The binder covers a patch on thioredoxin from Aeropyrum where a helix lies beside short strands and loops. Hydrophobic side chains occupy the middle of this surface, with acidic and polar ones around them.

Target sequence: MSLSYVKEGLAVLEDGRLIYITPEEFRQLLQGDAILAVYSKTCPHCHRDWPQLIQASKEVDVPIVMFIWGSLIGERELSAARLEMNKAGVEGTPTLVFYKEGRIVDKLVGATPWSLKVEKAREIYGGEGHHHHHH

Starting binder, an 87-residue minibinder: GPGERRTFRARAFLTPAQFERLKRLAARELSGTTFEIEVRSKAGETQLARAEVRRDGDDYEATFIIENADHALFIALLRYAARVQAD

Predicted complex (target, then binder):
């Protein structure tokens, strides 16, 4: 479904489906391993990127936690998301913010292919960080 | 691995019809306002959780609580709540 028809708010994106959540649920998800995805309904880059995010959601093993921003956003949802955006230094959309054990560890700014989103997630969450190439 | 285990809560506002659906879906009615539910993660792990329901005017508010859960089970709880609210 096009971003044009998607409801504004906070949601978890699982396997291409949105489950809308409260600010409290949003905060609970970001206390662990999760990707915060900041998208705006008025942003052309977000509209172009939307299919890539949907495809990535089918490949990543951590939750994608959405803030979908627009003119009808509720104050409580906006307040919860802005706190996280300020912590991460989010200045534009679309942006992915990578949380590991509740700590912000990286960002991916701008519209990007789904494969890059997945590659970044696998780098952060997939692994044994101490394995070096030593063949 | 499932990651760090915590207590998670989800909330759903229910019409009377949706409350009846919760009653049909619940694994067990513990009282008129408290229900035991079973959730299943995408990876197949199952766990019991609880729904506590209170009146909210002509409608109801359900609080779903799952203890000792990871994110996968929390998303399963959120999916359960969404199923109860489905039209």
């Amino acid at each position: 479904m096009s971003l044009s028809y998607v409801k504004e708010g906070l949601a978890v994106l699982e396997d291409g489906r949105l489950i809308y959540i409260t600010p409290e649920e949003f905060r609970q998800l970001l206390q662990g391993d999760a990707i915060l995805a900041v998208y705006s309904k008025t942003c052309p880059h977000c509209h172009r990127d939307w299919p890539q995010l949907i495809q990535a959601s089918k490949e990543v093993d951590v939750p994608i936690v959405m803030f979908i921003w627009g003119s009808l956003i509720g104050e409580r949802e906006l307040s919860a998301a802005r706190l996280e955006m300020n912590k991460a230094g989010v200045e534009g959309t679309p942006t992915l913010v990578f949380y590991k054990e509740g700590r912000i560890v990286d960002k991916l700014v701008g519209a990007t292919p789904w494969s890059l989103k997945v590659e970044k997630a696998r780098e952060i969450y997939g692994g044994e960080g101490h394995h070096h190439h030593h063949h | 691995g499932p990651g760090e285990r915590r207590t998670f809560r989800a909330r759903a506002f229910l019409t009377p019809a949706q409350f009846e659906r919760l009653k049909r879906l619940a694994a067990r009615e513990l009282s008129g306002t408290t229900f035991e539910i079973e959730v299943r993660s995408k990876a197949g792990e199952t766990q019991l959780a609880r729904a506590e329901v209170r009146r909210d005017g002509d409608d109801y508010e359900a609080t779903f609580i799952i203890e000792n859960a990871d994110h996968a089970l929390f998303i399963a709880l959120l999916r359960y709540a969404a199923r109860v609210q489905a039209d």

All structures are computed, and each change's effect is inferred from those models rather than measured. Substitutions are always in the binder, and each design is compared with the parent, the best design so far. Initially, the binder's second helix sets Phe74, Ile75 and Leu78 against the patch, while its first strand runs along the target's helix.

Does Leu78→Asp hurt binding? Yes, it is predicted to hurt badly. In the parent, Leu78 rests against the target's Ile21 and Glu25; with aspartate, no reliable bound arrangement emerges. The substitution probably costs hydrophobic contact while putting a negative charge beside an acidic residue.

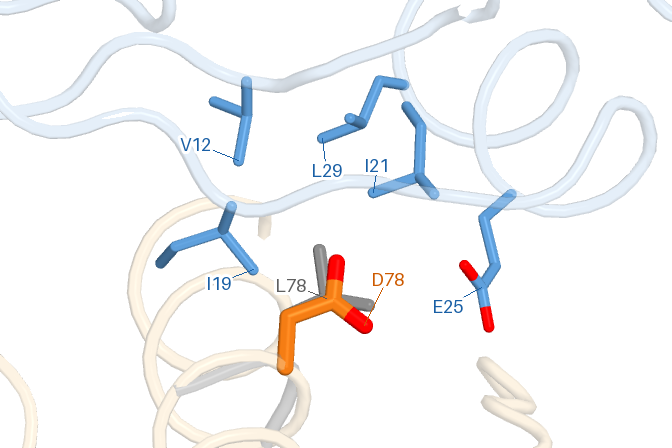
Leu78→Asp is overlaid on the parent's pose near target Ile21 and Glu25, with the old side chain gray, the new one orange and target residues blue. Only one of the repeated predictions is pictured each time, with dashes for its possible hydrogen bonds; the text follows the consensus of the predictions, so the two can differ.

True or false: Leu78→Glu would boost affinity. False; predicted affinity falls sharply. Glutamate is longer than aspartate, but the binder again has no dependable placement. Extra reach apparently cannot make an acid suit the spot by target Ile21 and Glu25.

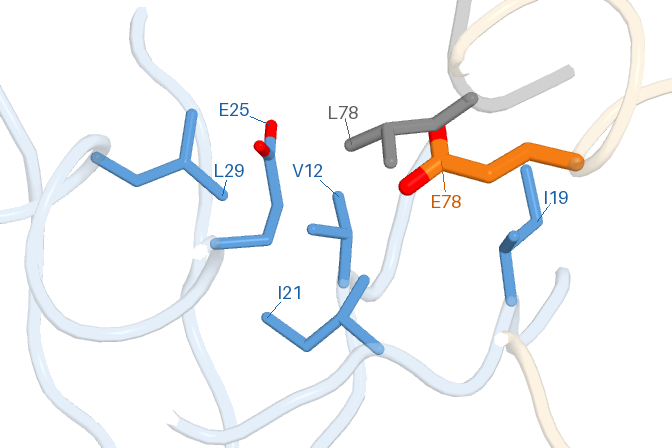
Leu78→Glu is shown with target Ile19, Ile21 and Glu25.

Would you expect Ala10→Val + Phe74→Met + Leu78→Tyr to destabilise the complex? Yes, the models suggest severe destabilisation. The parent's Phe74 lies against target Glu25, Gln28 and Leu29, next to the Leu78 contact, while Ala10 only grazes Glu25. Reshaping all three may spoil a close fit, but the uncertain model singles out none of them.

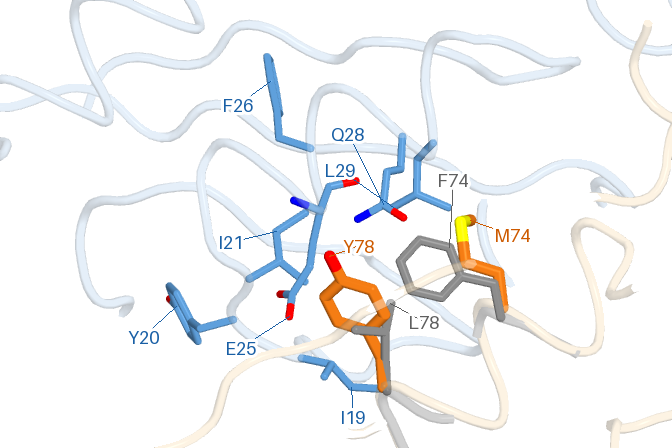
Leu78→Tyr and Phe74→Met are overlaid on the parent's pose near target Ile21, Glu25, Gln28 and Leu29.

After Arg9→Tyr + Ala27→Ser + Ile75→Tyr, how well does the binder bind? Better than before, by prediction, and this design becomes the parent. Tyr75 keeps isoleucine's contacts with target Val12 and Pro63 and also reaches Glu14. Position 9 loses its backbone hydrogen bond to target Gln28, and position 27 has no lasting target contact either way. Binder Lys42 now meets target Asp61, and binder His71 moves its hydrogen bonding to the target's Gln28 backbone. The broader ring at 75 is a plausible contributor, though the credit cannot be divided.

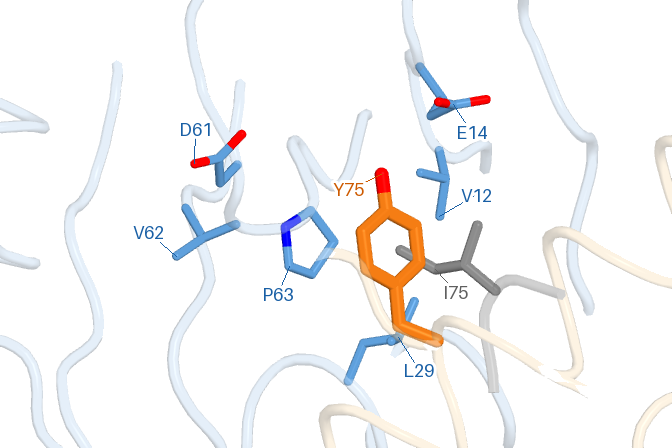
Ile75→Tyr is shown with target Val12, Glu14 and Pro63.

Does Arg79→Asn hurt binding? Yes, the predicted loss is large. Arg79 lies against target Glu14 and forms a salt bridge with it. Asparagine is short and neutral, and the binder no longer settles convincingly, which suggests that reach and positive charge matter here.

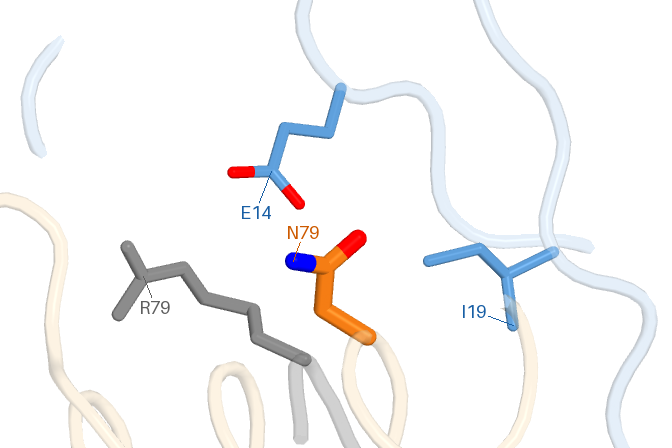
Arg79→Asn is shown with target Glu14 and Ile19.

True or false: Tyr75→Asp + Leu78→Gly + Ala82→Asn would boost affinity. False; computed affinity drops steeply, and the placement becomes uncertain. In the parent, Tyr75 covers target Val12, Glu14 and Pro63, Leu78 meets Glu25 and Leu29, and Ala82 touches Ile19. Together the substitutions strip much of the helix's nonpolar face, and glycine may also loosen the helix.

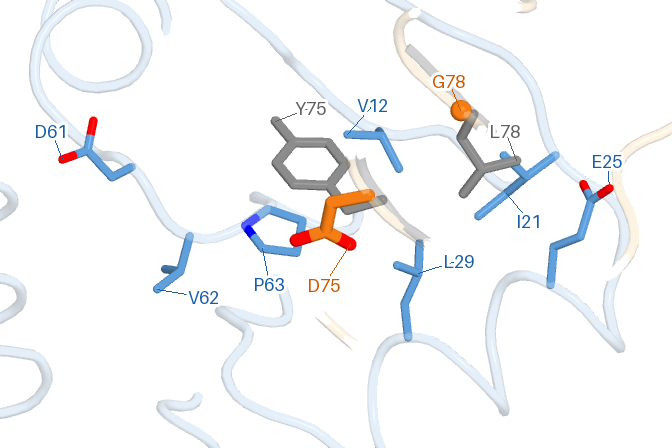
Tyr75→Asp and Leu78→Gly are overlaid on the parent's pose near target Val12, Leu29 and Pro63.

Would you expect Pro2→Tyr to destabilise the complex? No, modelled stability stays about the same. Either residue touches target Glu101 from the binder's terminal loop, so the larger ring seems to add little at this edge. The parent keeps proline.

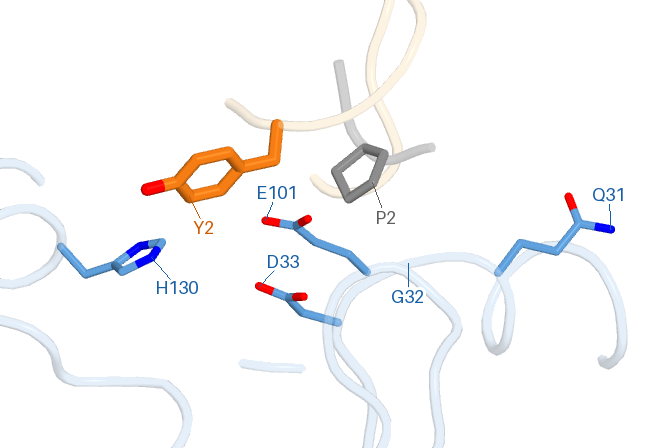
Pro2→Tyr is shown with target Asp33 and Glu101.

After Lys42→Leu, how well does the binder bind? Much less well, the models predict. Lys42 reaches from a loop to form a salt bridge with target Glu14 and touch Asp61, whereas leucine holds no lasting contact. Binder Tyr75 gains a hydrogen bond to that glutamate, but this apparently cannot replace a positive charge between two acids.

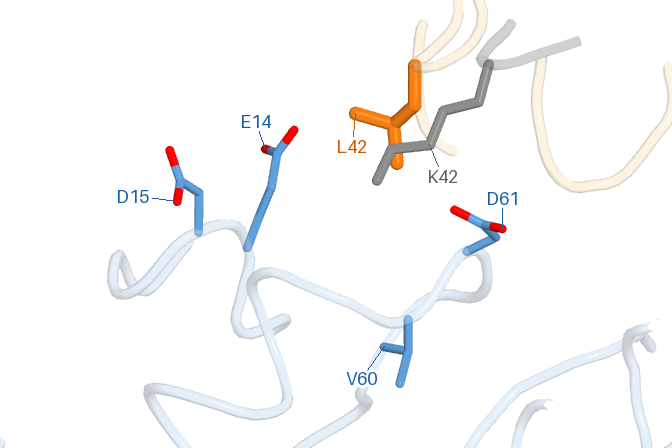
Lys42→Leu is shown with target Glu14 and Asp61.

Does Ala82→Glu hurt binding? Yes, predicted binding is far weaker. Alanine sits against target Ile19, while glutamate only brushes Ile19 and Tyr20. The binder shifts, regaining hydrogen bonds from its first strand to target Gln28 but losing Lys42's contact with target Asp61. A long, charged side chain seems a poor match for this hydrophobic spot.

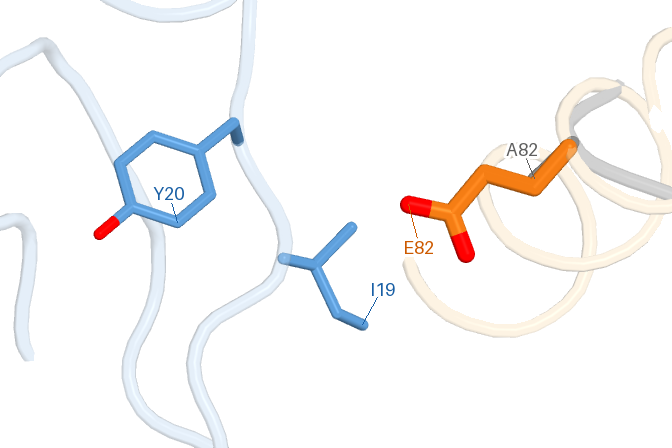
Ala82→Glu is shown near target Ile19 and Tyr20, with the old binder overlaid on the new pose.

True or false: Ala82→Arg would boost affinity. False; expected affinity goes down a long way. Arginine keeps the contact with target Ile19 and adds a hydrogen bond to the Tyr20 backbone, yet binder Lys42 again leaves target Asp61. Since both charges fare badly, the trouble may be bulk or charge of either sign.

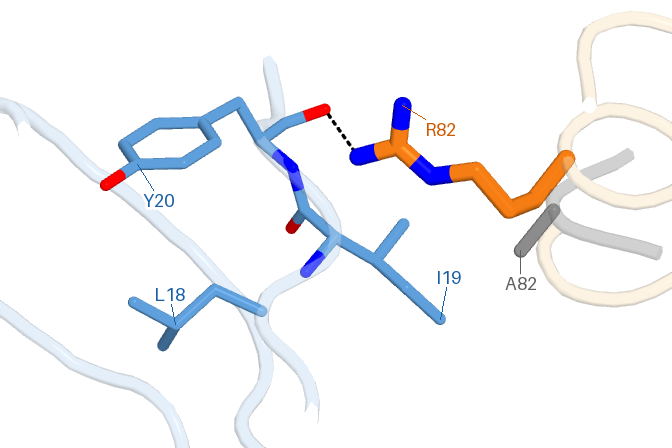
Ala82→Arg is shown with target Leu18, Ile19 and Tyr20.

Would you expect Tyr9→Arg to destabilise the complex? No, it is predicted to be stabilised, and this design becomes the parent. Both residues merely graze target Glu25, so the contacts do not explain the gain. Restoring the original arginine does show that the earlier improvement did not need Tyr9; Ser27 and Tyr75 remain.

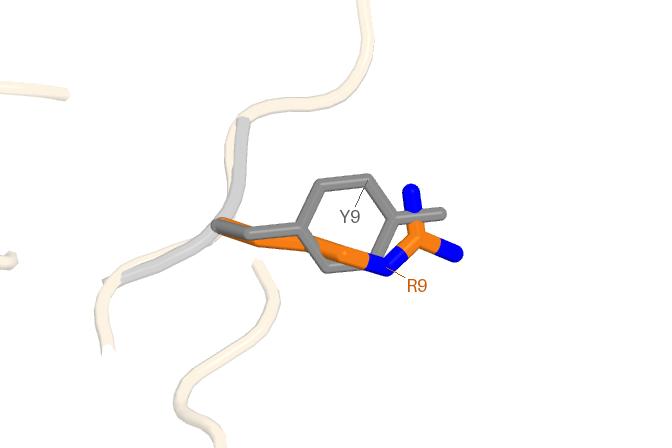
Tyr9→Arg is shown with no target residue close enough to draw.

After Arg6→Ser, how well does the binder bind? About as well as before, by prediction. The first strand loses Arg6's hydrogen bond to target Gln31, and serine forms nothing lasting in its place. That bond appears dispensable in this parent, which nonetheless keeps arginine.

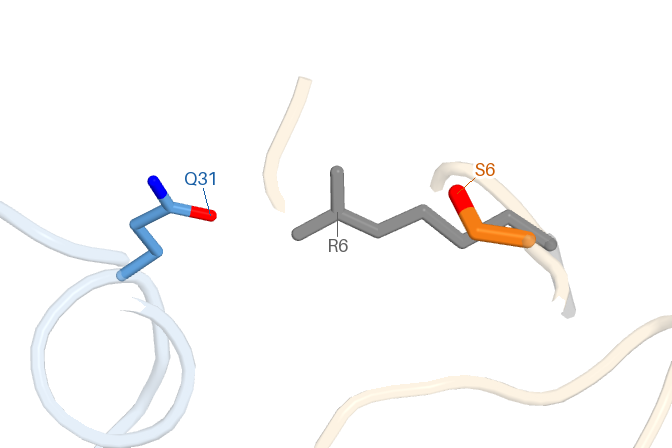
Arg6→Ser is shown with target Gln31.

Does Phe8→Leu + Lys42→His + Ala82→Phe hurt binding? Yes, modelled binding is weaker. Phe82 spreads beyond target Ile19 to Val12, Glu14, Arg17 and Leu18, and Leu8 sits closer against target Gln28. His42 hydrogen-bonds to the target's Asp61 backbone but lacks lysine's salt bridge to Glu14. The binder also shifts, pulling its His71 off target Gln28 and Gln31. Broader contact does not guarantee improvement, though no single substitution can be blamed.

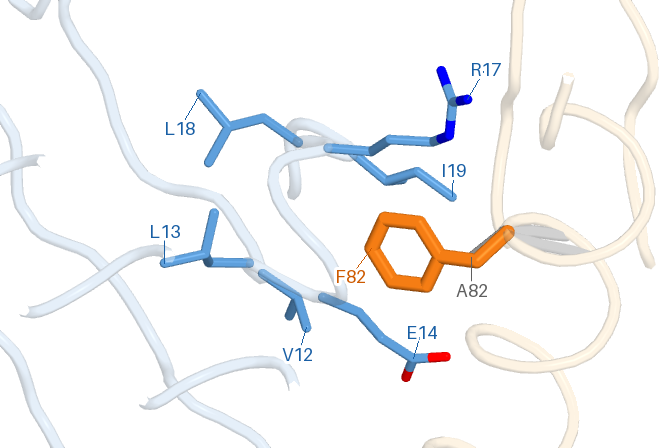
Ala82→Phe is shown near target Val12, Glu14, Arg17 and Ile19, with the old binder overlaid on the new pose.

True or false: Ala10→Leu would boost affinity. False; predicted affinity plunges. Ala10, in the first strand, only skims target Glu25, yet leucine leaves the binder without a credible placement. There may be too little room for a larger side chain, which would also fit the earlier design containing Val10.

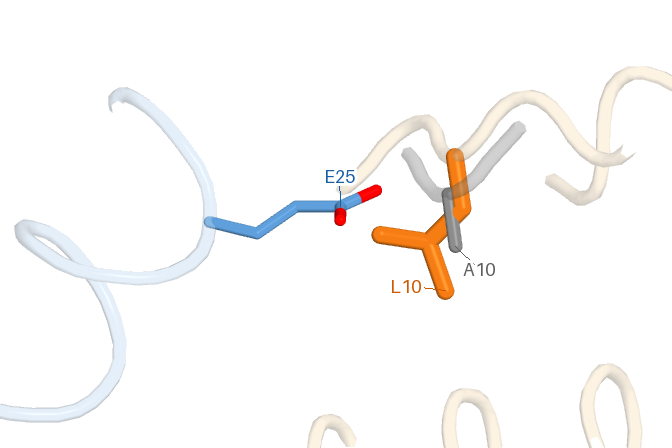
Ala10→Leu is overlaid on the parent's pose beside target Glu25.

Would you expect His71→Arg to destabilise the complex? No, the computed complex is more stable, and this design becomes the parent. Histidine hydrogen-bonds to the target's Gln28 backbone; arginine instead bonds to the backbone of Leu29 and Asp33 and lies against Leu29 and Gly32. Its long arm and multiple hydrogen-bond donors may suit the end of the target's helix. The binder shifts as well, so its Arg6 gains a salt bridge with target Glu24 while its Lys42 loses the one with target Glu14.

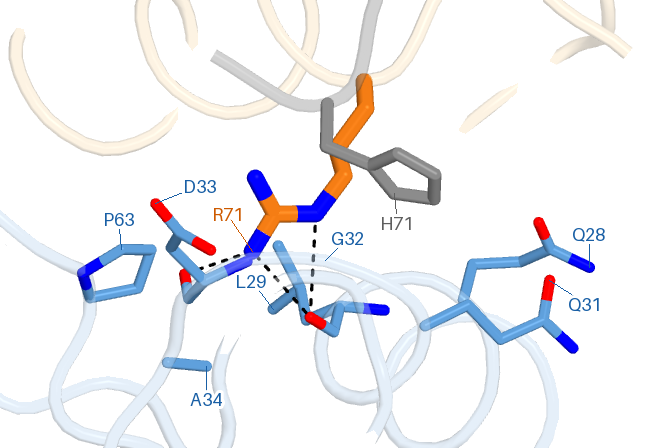
His71→Arg is shown with target Gln28, Leu29, Gly32 and Asp33.

After Asn68→Gly, how well does the binder bind? Better, according to the prediction, so glycine is carried forward. Neither residue at this position in the fifth strand keeps contact with the target, although binder Arg71 now touches target Gln31. Glycine might ease the backbone leading into the second helix, but the contacts leave the cause unclear.

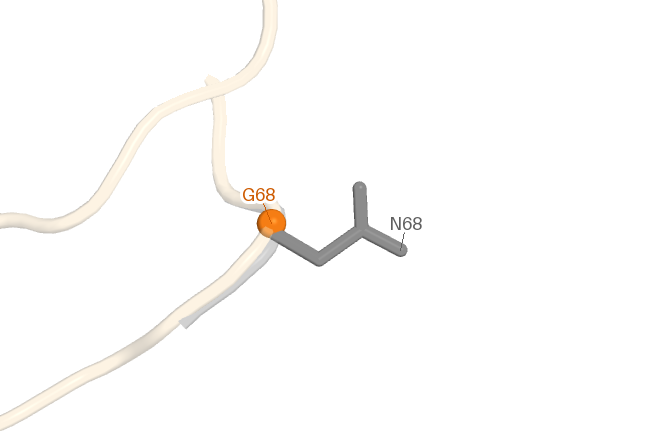
Asn68→Gly is shown with no target residue near enough to draw.

Does Arg11→Tyr hurt binding? No, predicted binding is essentially unchanged, and arginine stays. Both residues make a backbone-to-backbone hydrogen bond with target Tyr20. Tyrosine also leans on that residue, to no clear benefit, so the backbone probably matters more than the side chain.

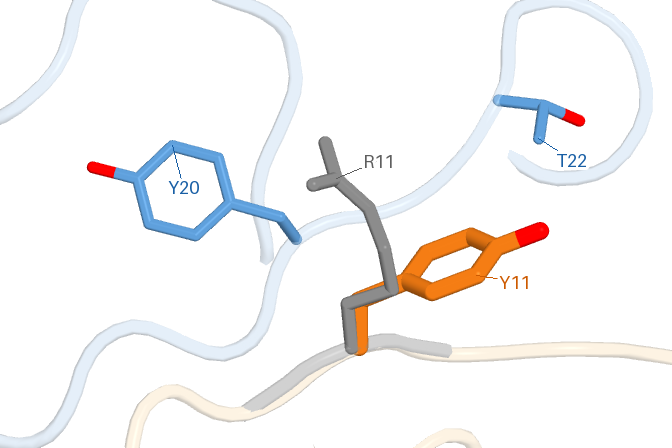
Arg11→Tyr is shown with target Tyr20 and Thr22.

True or false: Gln85→Ala would boost affinity. False; modelled affinity stays level, and glutamine is kept. Near the end of the second helix, Gln85 rests on target Arg17, whereas alanine hydrogen-bonds to it through its own backbone. Either arrangement seems adequate at this rim.

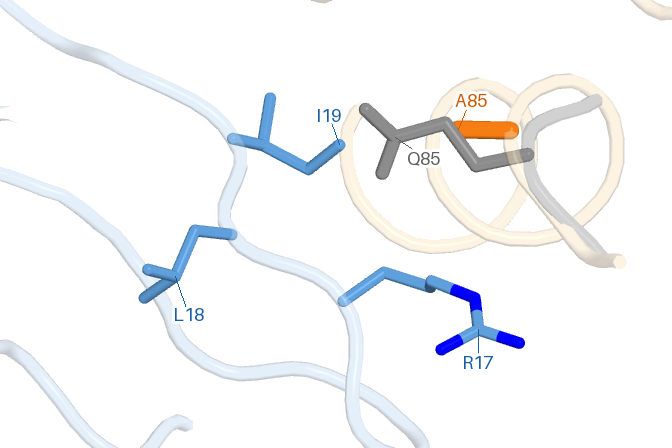
Gln85→Ala is shown with target Arg17, Leu18 and Ile19.

The best design overall carries Ala27→Ser + Asn68→Gly + His71→Arg + Ile75→Tyr. Its interface is modelled with confidence, and it is predicted to bind far better than the starting binder.

Final binder: GPGERRTFRARAFLTPAQFERLKRLASRELSGTTFEIEVRSKAGETQLARAEVRRDGDDYEATFIIEGADRALFYALLRYAARVQAD

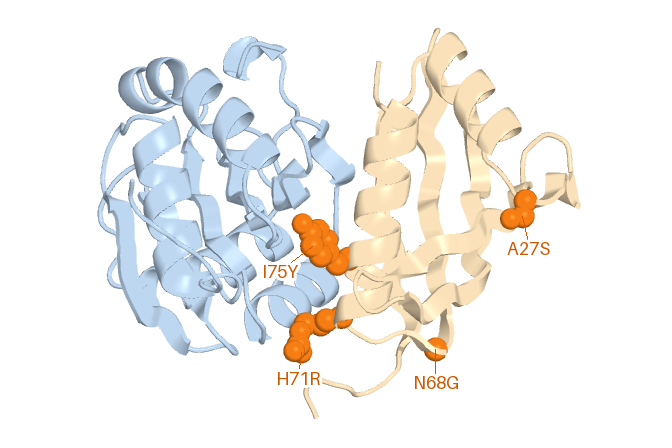
The whole final complex shows the target in pale blue and the binder in pale orange, with side chains that differ from the start as orange spheres.

For this target, the predictions favor a binder helix with a well-fitted hydrophobic face. In the final model, Leu78 covers target Val12 and Ile19, and Phe74 lies on target Glu25 and Leu29. Tyr75 spans target Val62 and Pro63 and hydrogen-bonds to Glu14, although its benefit is never separated from that of Ser27.

Around that face, the predictions favor long, positive side chains: Arg71 at the end of the target's helix, Arg79 by target Glu14, and Lys42, which ends up in a salt bridge with target Asp61. They also prefer arginine to tyrosine at binder position 9 and glycine to asparagine at 68, for less evident reasons. Binder positions 2, 6, 11 and 85 tolerate the substitutions tried. What the models disfavor in the binder is an acid at 78, loss of the positive charge at 42 or 79, a long charged residue in place of Ala82, and added bulk at Ala10.